Q: What is the target, and where does the binder sit?

A: The target is a gamma-glutamylcyclotransferase family protein from Comamonadaceae. The site combines an alanine-rich helix, hydrophobic strand residues and loops with many charged side chains. All structures and outcomes here are computed predictions, and real binding may differ.

Q: The target's sequence is: MTLLFVYGSLKEGYPNAHVNRGRRLPGEYRTAMPYPMHLVESVLPCLFLAPGKGLPVKGQLFEVDDAALAAMDALERIGEPGGYQRVAIDVVPLDAPERPVQAFVYVQDPALLEREGPHPGPIDEYTPEHAKALRW

The starting design, a 64-residue minibinder, is: MTREERERYYKRILRIMKRILRGYAIAFLIDNFDLSGEEITAIARGINKGLDEIFDEALKELMS

This is the structural model for those sequences.
């Protein structure tokens, strides 16, 4: 079993929750360090691997097995051009920030932000209002 | 809208559709078949390539 922090469409109640077959751990979490999160092309929430920049990002924590992880890796195009990387970072519970846990997260190379935009951000949370673009 | 603005708008719609369709296809695979991670990855990559080709054609139709 592996811990996965999700901040975007894989969150419970969000457009790709049906791909996420993990077990959600109770509560809300955030990244321990700031990271930039932008809505790439005003639609796609992407967390960028630039620790110390941007904002602490709110999300959810899941316990996932190998099959669940493979399904989400496939959605996020791990190993394909333009796909995400899966890296380990520290996250904290919002109600207990002194208790960090290490979890995997999907991130993009910051160079992606140099591509044709707009890329609104940095933001600290992907919200239902943002997600409406994926529900047309 | 200019032609360039229309093309950008349509590309955005198609990109959203591609991600949604990919998600449902993967969910169908994991719900209905006992596949290894390697098998899921191989099928998903084939789907991605096929959807790219299909949506390139759809964009041509929209812009014609």
């Amino acid at each position: 079993m592996t811990l996965l922090f999700v901040y975007g469409s894989l969150k419970e109640g969000y457009p790709n929750a049906h791909v996420n077959r993990g077990r959600r751990l109770p509560g809300e979490y955030r990244t321990a360090m700031p990271y930039p999160m932008h809505l790439v092309e005003s639609v796609l929430p992407c967390l960028f691997l630039a620790p110390g920049k941007g904002l602490p990002v709110k999300g959810q924590l899941f316990e996932v097995d190998d099959a669940a992880l493979a399904a989400m890796d496939a959605l996020e195009r791990i190993g394909e051009p333009g796909g995400y990387q899966r890296v380990a970072i520290d996250v904290v519970p919002l109600d207990a920030p002194e208790r960090p846990v290490q979890a995997f997260v999907y991130v993009q190379d910051p160079a992606l932000l140099e591509r044709e935009g707009p890329h609104p951000g940095p933001i600290d949370e992907y919200t239902p209002e943002h997600a409406k673009a994926l529900r047309w | 809208m200019t032609r360039e603005e229309r093309e950008r708008y349509y590309k955005r719609i198609l990109r959203i559709m591609k991600r949604i369709l990919r998600g449902y296809a993967i969910a169908f695979l994991i719900d209905n078949f006992d596949l290894s991670g390697e098998e899921i990855t191989a099928i998903a990559r084939g789907i991605n390539k096929g959807l790219d080709e299909i949506f390139d054609e759809a964009l041509k139709e929209l812009m014609s």

How are its variants compared?

A: Each carries edits to the best binder so far, called the template, and is judged against it. Only edits from an improved variant carry forward.

Q: What do isoleucine 16 to methionine and arginine 45 to glutamine do to predicted affinity?

A: Nothing meaningful; it holds steady. In the binder's first helix, Met16 keeps isoleucine's contact with target Val43 and trades target Trp136 for Leu134. In its second helix, Gln45 still rests against target Glu80 but lacks arginine's hydrogen bond to the target's Ile78 backbone, which seems dispensable.

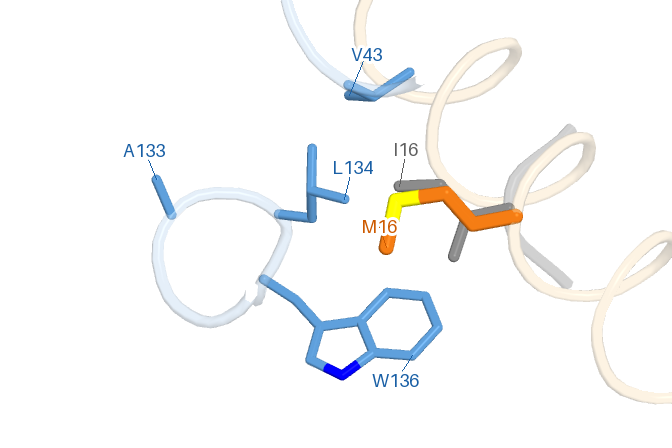
Isoleucine 16 to methionine, with the old side chain gray, the new one orange, and target residues including Val43, Leu134 and Trp136 blue. The close-ups each come from a single predicted structure, whose polar contacts are dashed; only those that persist from model to model count as bonds in the text.

Q: Could leucine in place of Ile30, the edit isoleucine 30 to leucine, give a tighter hold?

A: Yes, a far tighter predicted hold, and this becomes the template. Both side chains reach from the first helix to target Arg21 and Ala71. Binder Ala27 gains a backbone hydrogen bond to target Arg21, and binder Arg19 and Arg22 now meet target Leu75. Leucine branches farther from the backbone, which may let the helix settle better.

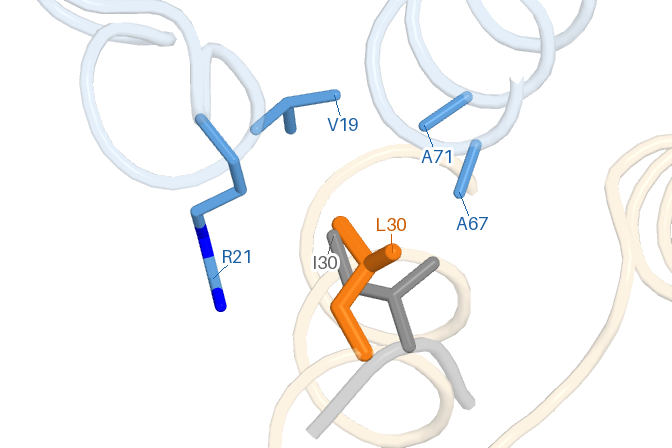
Isoleucine 30 to leucine, beside target Val19, Arg21, Ala67 and Ala71.

Q: Is arginine 22 to isoleucine bad news for binding?

A: No, the prediction is neutral. The first helix's Arg22 hydrogen-bonds to the backbone of target Leu75 but lies against the target's similarly charged Arg77. Ile22 only grazes that leucine. Losing a bond and relieving repulsion may cancel out.

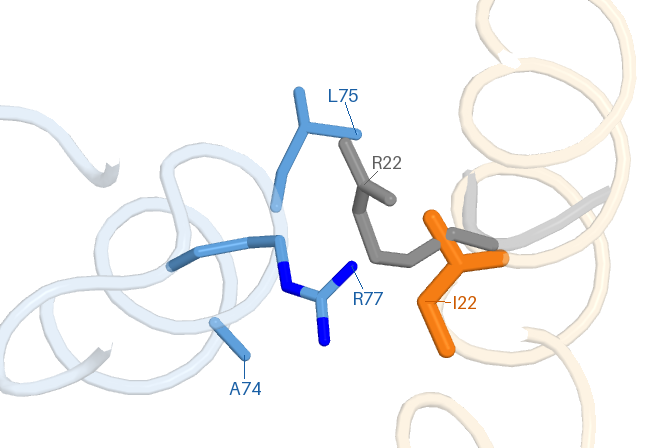
Arginine 22 to isoleucine, near target Ala74, Leu75 and Arg77.

Q: With isoleucine 26 to serine and isoleucine 40 to glutamate, is binding tightened or loosened?

A: Greatly loosened, by the look of the prediction. Binder Ile26, in the first helix, covers target Ala71, Ala74 and Leu75, while Ile40, in the second, meets target Ala67. The variant cannot be placed reliably, so its contacts are unknown. Polar side chains probably suit this hydrophobic surface poorly, though neither edit can be blamed alone.

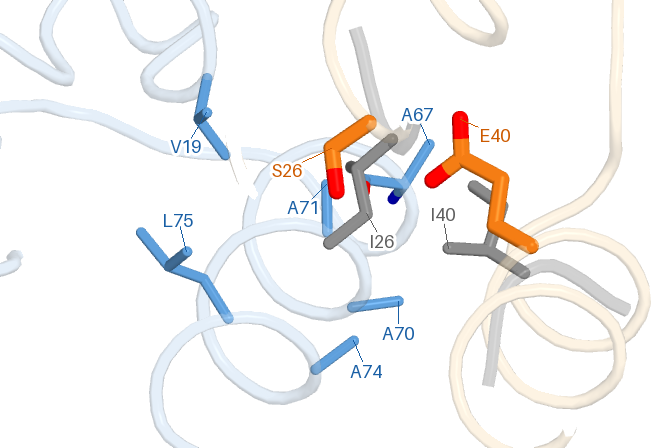
Isoleucine 26 to serine and isoleucine 40 to glutamate, with target Ala67, Ala71, Ala74 and Leu75.

Q: Would one anticipate weaker binding from leucine 30 to asparagine with arginine 45 to tyrosine?

A: Yes, weaker binding is predicted. Binder Asn30 hydrogen-bonds to the backbone of target Val19 but gives up leucine's contact with target Ala71. Binder Tyr45 loses the bond to target Ile78 and just brushes target Glu80. Since the Gln45 variant tolerates losing that bond, reduced hydrophobic packing at position 30 is the likelier cause.

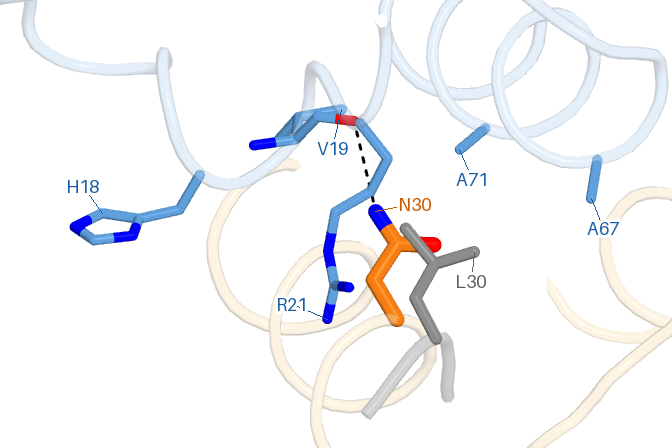
Leucine 30 to asparagine, among target Val19, Arg21 and Ala71.

Q: What do isoleucine 13 to glutamate and isoleucine 20 to asparagine do to affinity?

A: They raise predicted affinity, and both first-helix edits join the template. Binder Ile13 has no steady partner, whereas Glu13 forms a salt bridge with target Arg135. Binder Ile20 leans on target Trp136, whereas Asn20 hydrogen-bonds to the target's Leu134 backbone. The target's tail seems to welcome polar partners, but either edit could supply the gain.

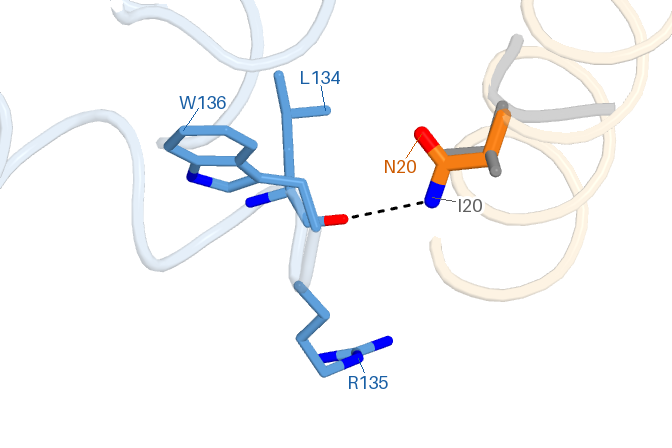
Isoleucine 20 to asparagine, alongside target Leu134, Arg135 and Trp136.

Q: Could isoleucine 40 to leucine with asparagine 48 to proline tighten the hold?

A: No, the modelled hold is far looser. Binder Leu40 keeps target Ala70 but loses Ala67 and Ala71. Binder Pro48 gives up asparagine's contact with target Arg77 and hydrogen bond to target Glu80. Proline also lacks the backbone hydrogen a helix relies on, so it may distort the second helix.

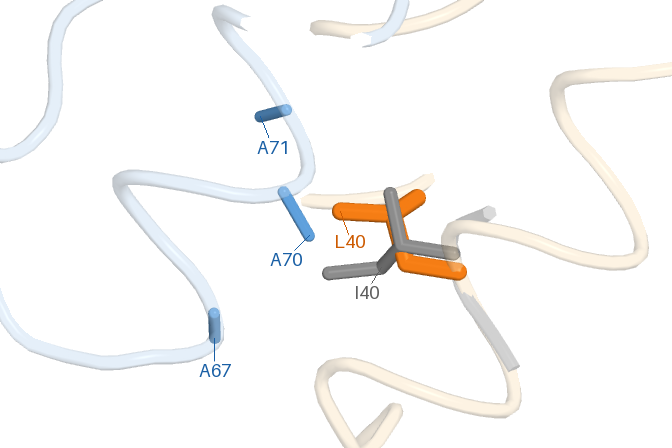
Isoleucine 40 to leucine, facing target Ala67, Ala70 and Ala71.

Q: Are aspartate 31 to tyrosine and asparagine 48 to tyrosine bad news?

A: Yes, predicted binding suffers badly. In the first helix, Tyr31 lies against target Arg21 without aspartate's salt bridge. Binder Tyr48 leaves target Arg77 and Glu80 to hydrogen-bond with the target backbone at Ala74 and Leu75, while binder Arg22 loses its own bond there. The missing charge pair and the added bulk may both contribute.

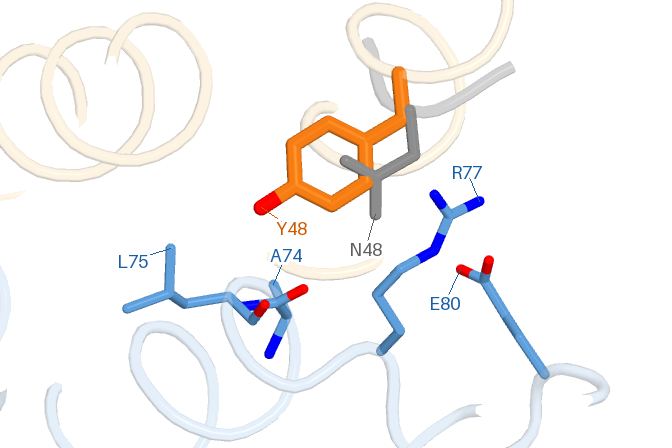
Asparagine 48 to tyrosine, with target Ala74, Leu75, Arg77 and Glu80.

Q: With arginine 15 to lysine, is binding tightened or loosened?

A: Seemingly neither, as computed. Either residue forms a salt bridge from the first helix to target Glu41, suggesting that both forms of positive charge serve here.

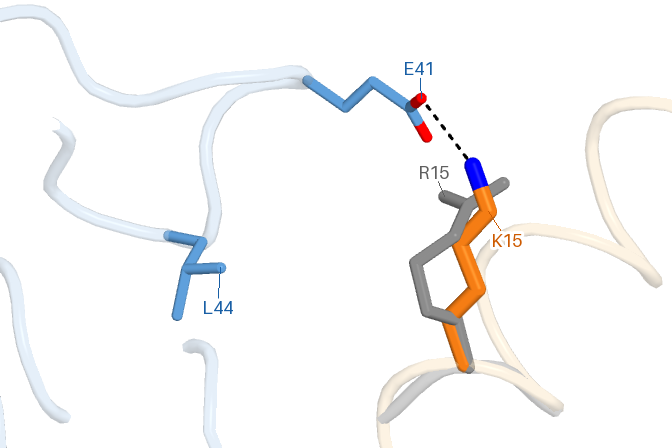
Arginine 15 to lysine, near target Glu41 and Leu44.

Q: Would one expect alanine 27 to leucine with leucine 30 to tyrosine to bind less well than the template?

A: Yes, much weaker binding is expected. Binder Leu27 still touches target His18 but loses the backbone hydrogen bond to target Arg21. Binder Tyr30 shifts from target Ala71 to Ala67 and Ala68. Larger side chains may keep this stretch of the first helix from seating closely.

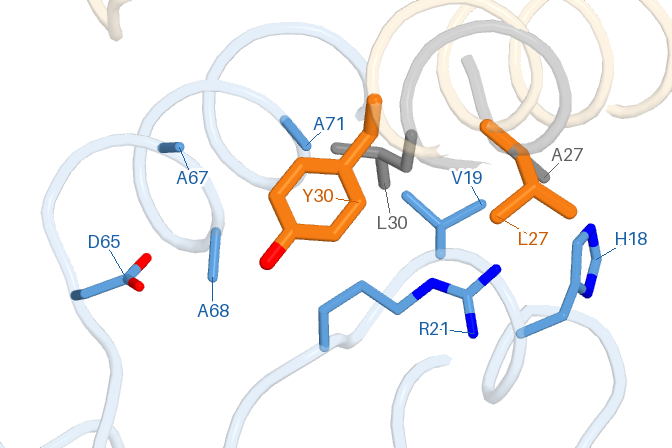
Alanine 27 to leucine and leucine 30 to tyrosine, among target His18, Arg21, Ala67, Ala68 and Ala71.

Q: What do arginine 12 to lysine and isoleucine 16 to leucine do to affinity?

A: Predicted affinity stays about level. In the first helix, Lys12 preserves arginine's hydrogen bond to the target's Glu41 backbone, and Leu16 stays on target Val43 while exchanging target Leu134 for Leu44. Both keep their chemical character, which probably explains the tolerance.

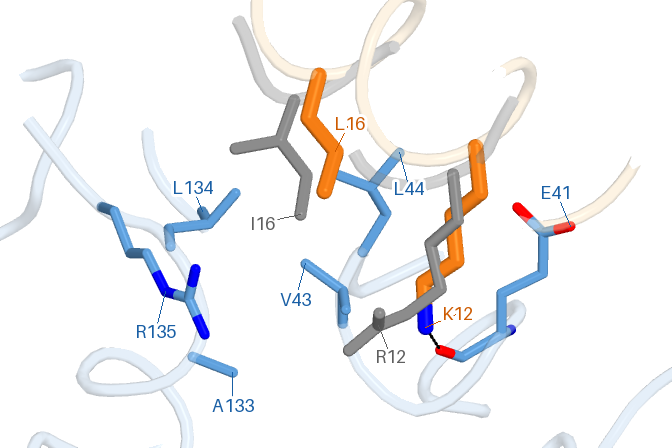
Arginine 12 to lysine and isoleucine 16 to leucine, beside target Glu41, Val43, Leu44 and Leu134.

Q: Could aspartate 31 to tryptophan with asparagine 48 to aspartate give a tighter hold?

A: No, a looser one is predicted. Binder Trp31 hydrogen-bonds to the target's His18 backbone but forfeits the salt bridge with target Arg21. Binder Asp48 pairs with target Arg77, yet puts negative charge beside target Glu80, asparagine's former partner. The new bonds apparently fail to cover these costs.

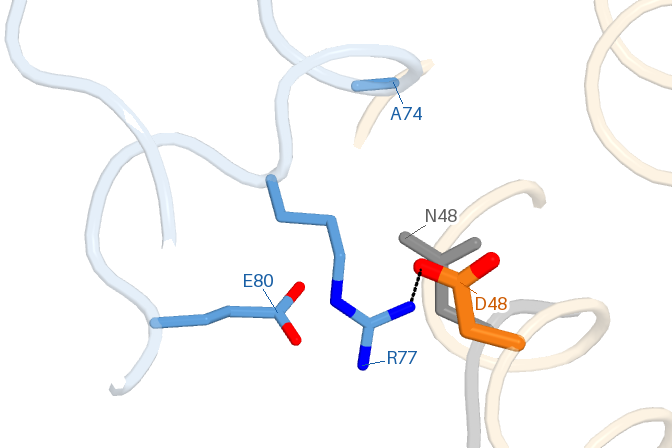
Asparagine 48 to aspartate, near target Ala74, Arg77 and Glu80.

Q: Is arginine 22 to leucine bad news for binding?

A: No, it is neutral in the prediction. Binder Leu22 keeps contact with target Leu75, dropping both the backbone bond and the close approach to target Arg77. As with isoleucine, the arginine appears replaceable.

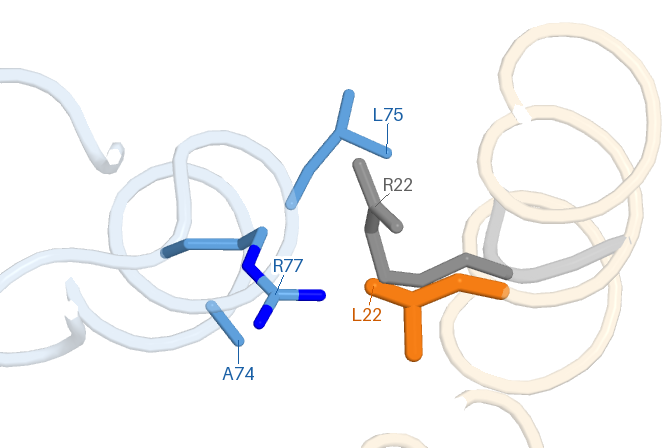
Arginine 22 to leucine, beside target Ala74, Leu75 and Arg77.

Q: With arginine 19 to glutamine and alanine 27 to tyrosine, does binding tighten or loosen?

A: It loosens, as modelled. The first helix's Arg19 forms a salt bridge with target Glu76 and a hydrogen bond to target Ser9. Gln19 makes neither, merely resting against target Leu44 and Leu134. Binder Tyr27 keeps target His18 but loses the backbone bond to target Arg21. Either edit could explain the decline.

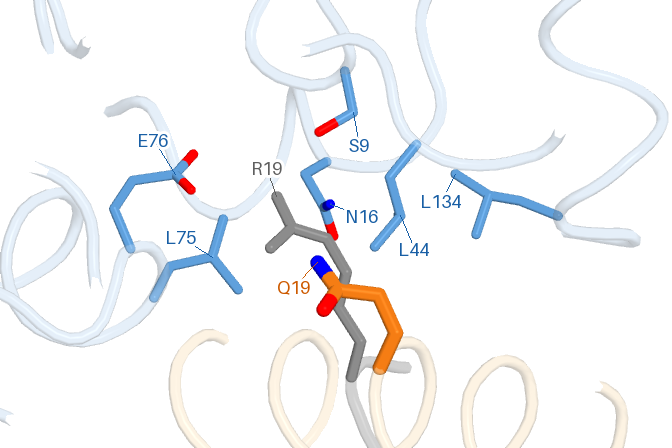
Arginine 19 to glutamine, among target Ser9, Leu44, Glu76 and Leu134.

Q: Would one anticipate weaker binding from isoleucine 40 to phenylalanine?

A: Yes, the prediction is weaker. Binder Phe40 retains target Ala70 and Ala71 but loses Ala67, and binder Ala27 comes away from target His18. Both side chains are hydrophobic, so the ring's size or shape probably fits these alanines less well.

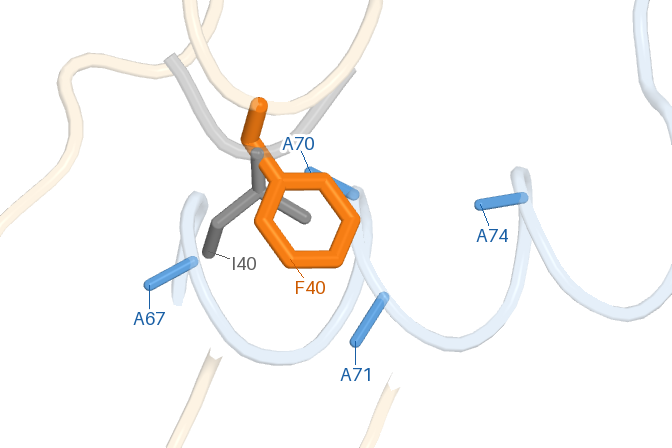
Isoleucine 40 to phenylalanine, facing target Ala67, Ala70, Ala71 and Ala74.

Q: What do lysine 18 to glutamate and leucine 30 to aspartate do to affinity?

A: They lower predicted affinity sharply. In the first helix, Glu18 turns a like-charge encounter with target Arg77 into a salt bridge, and Asp30 forms another with target Arg21. However, leucine's contact with target Ala71 disappears, as does binder Arg19's bond to target Ser9. Stripping water from a charge at position 30 may cost more than the bridges return.

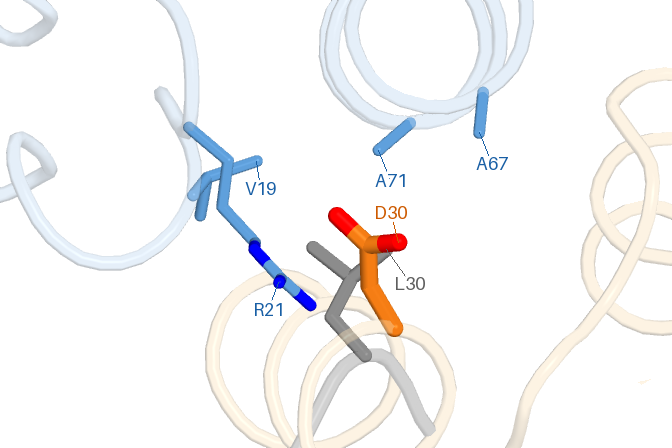
Leucine 30 to aspartate, with target Val19, Arg21, Ala67 and Ala71.

Q: Could glutamate 4 to lysine with arginine 22 to alanine give a tighter hold?

A: Yes, a tighter hold is predicted, and both enter the template. Position 4, early in the first helix, has no steady target contact before or after. Binder Ala22 only skims target Leu75, losing the backbone bond but removing positive charge near target Arg77. Binder Asn48 switches its hydrogen bond from target Glu80 to that arginine. Isoleucine and leucine remove the same charge without benefit, so alanine's small size or Lys4 may matter; the contacts do not settle it.

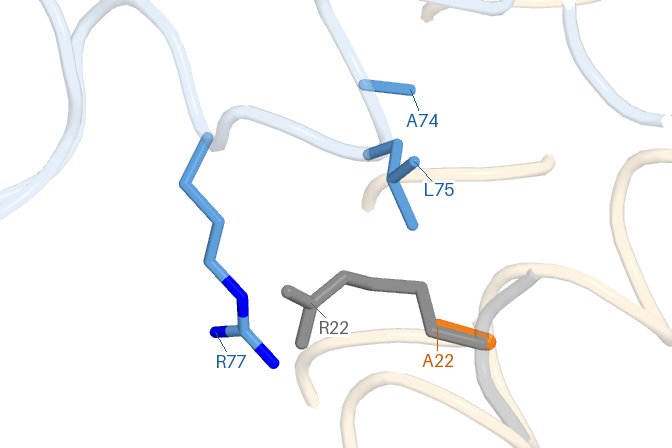
Arginine 22 to alanine, near target Ala74, Leu75 and Arg77.

Q: Is tyrosine 24 to aspartate bad news?

A: No, predicted binding is much the same, and the template keeps tyrosine. The first helix's Tyr24 lies against target His18 and Trp136, whereas Asp24 hydrogen-bonds to that histidine, perhaps offsetting the lost packing.

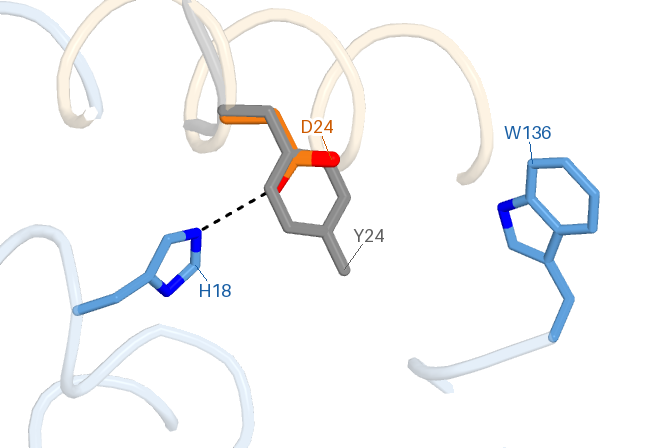
Tyrosine 24 to aspartate, beside target His18 and Trp136.

Q: Which design is best overall?

A: The one combining glutamate 4 to lysine, isoleucine 13 to glutamate, isoleucine 20 to asparagine, arginine 22 to alanine and isoleucine 30 to leucine. It is predicted to bind far better than the start, with a confidently modelled interface.

Its sequence is: MTRKERERYYKRELRIMKRNLAGYAIAFLLDNFDLSGEEITAIARGINKGLDEIFDEALKELMS

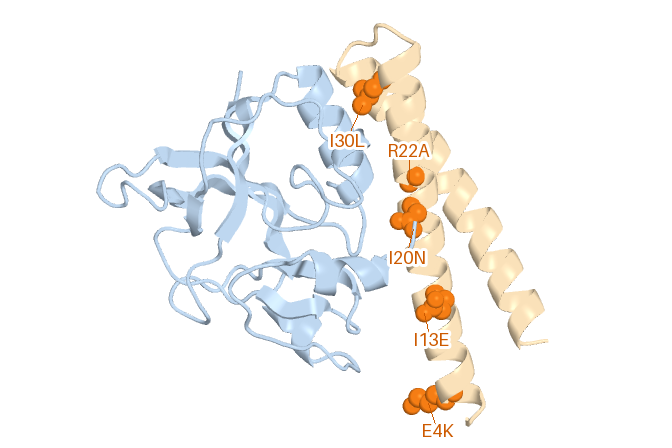
The whole final complex, with the target pale blue, the binder pale orange and side chains that differ from the start as orange spheres.

Q: What does this target want from a binder?

A: The predictions favor well-fitted aliphatic side chains against the target's alanine-rich helix: binder Ile26, Leu30 and Ile40. Single edits support leucine over isoleucine at 30 and isoleucine over phenylalanine at 40.

Paired edits give less certain support for a small Ala27 and for polar partners around that patch: binder Arg19 with target Glu76 and Ser9, binder Asp31 with target Arg21, binder Glu13 and Asn20 with the target's tail, and binder Asn48 near target Arg77. Ala22 is favored together with Lys4. Binder positions 12 and 15 accept lysine or arginine, 16 accepts several hydrophobic residues, and 24 takes tyrosine or aspartate.

The predictions disfavor variants with polar residues at binder positions 26, 30 or 40, bulky replacements at 27, 30, 31 or 40, or proline, tyrosine or aspartate at 48. They also suggest that extra salt bridges are a poor trade for the hydrophobic fit.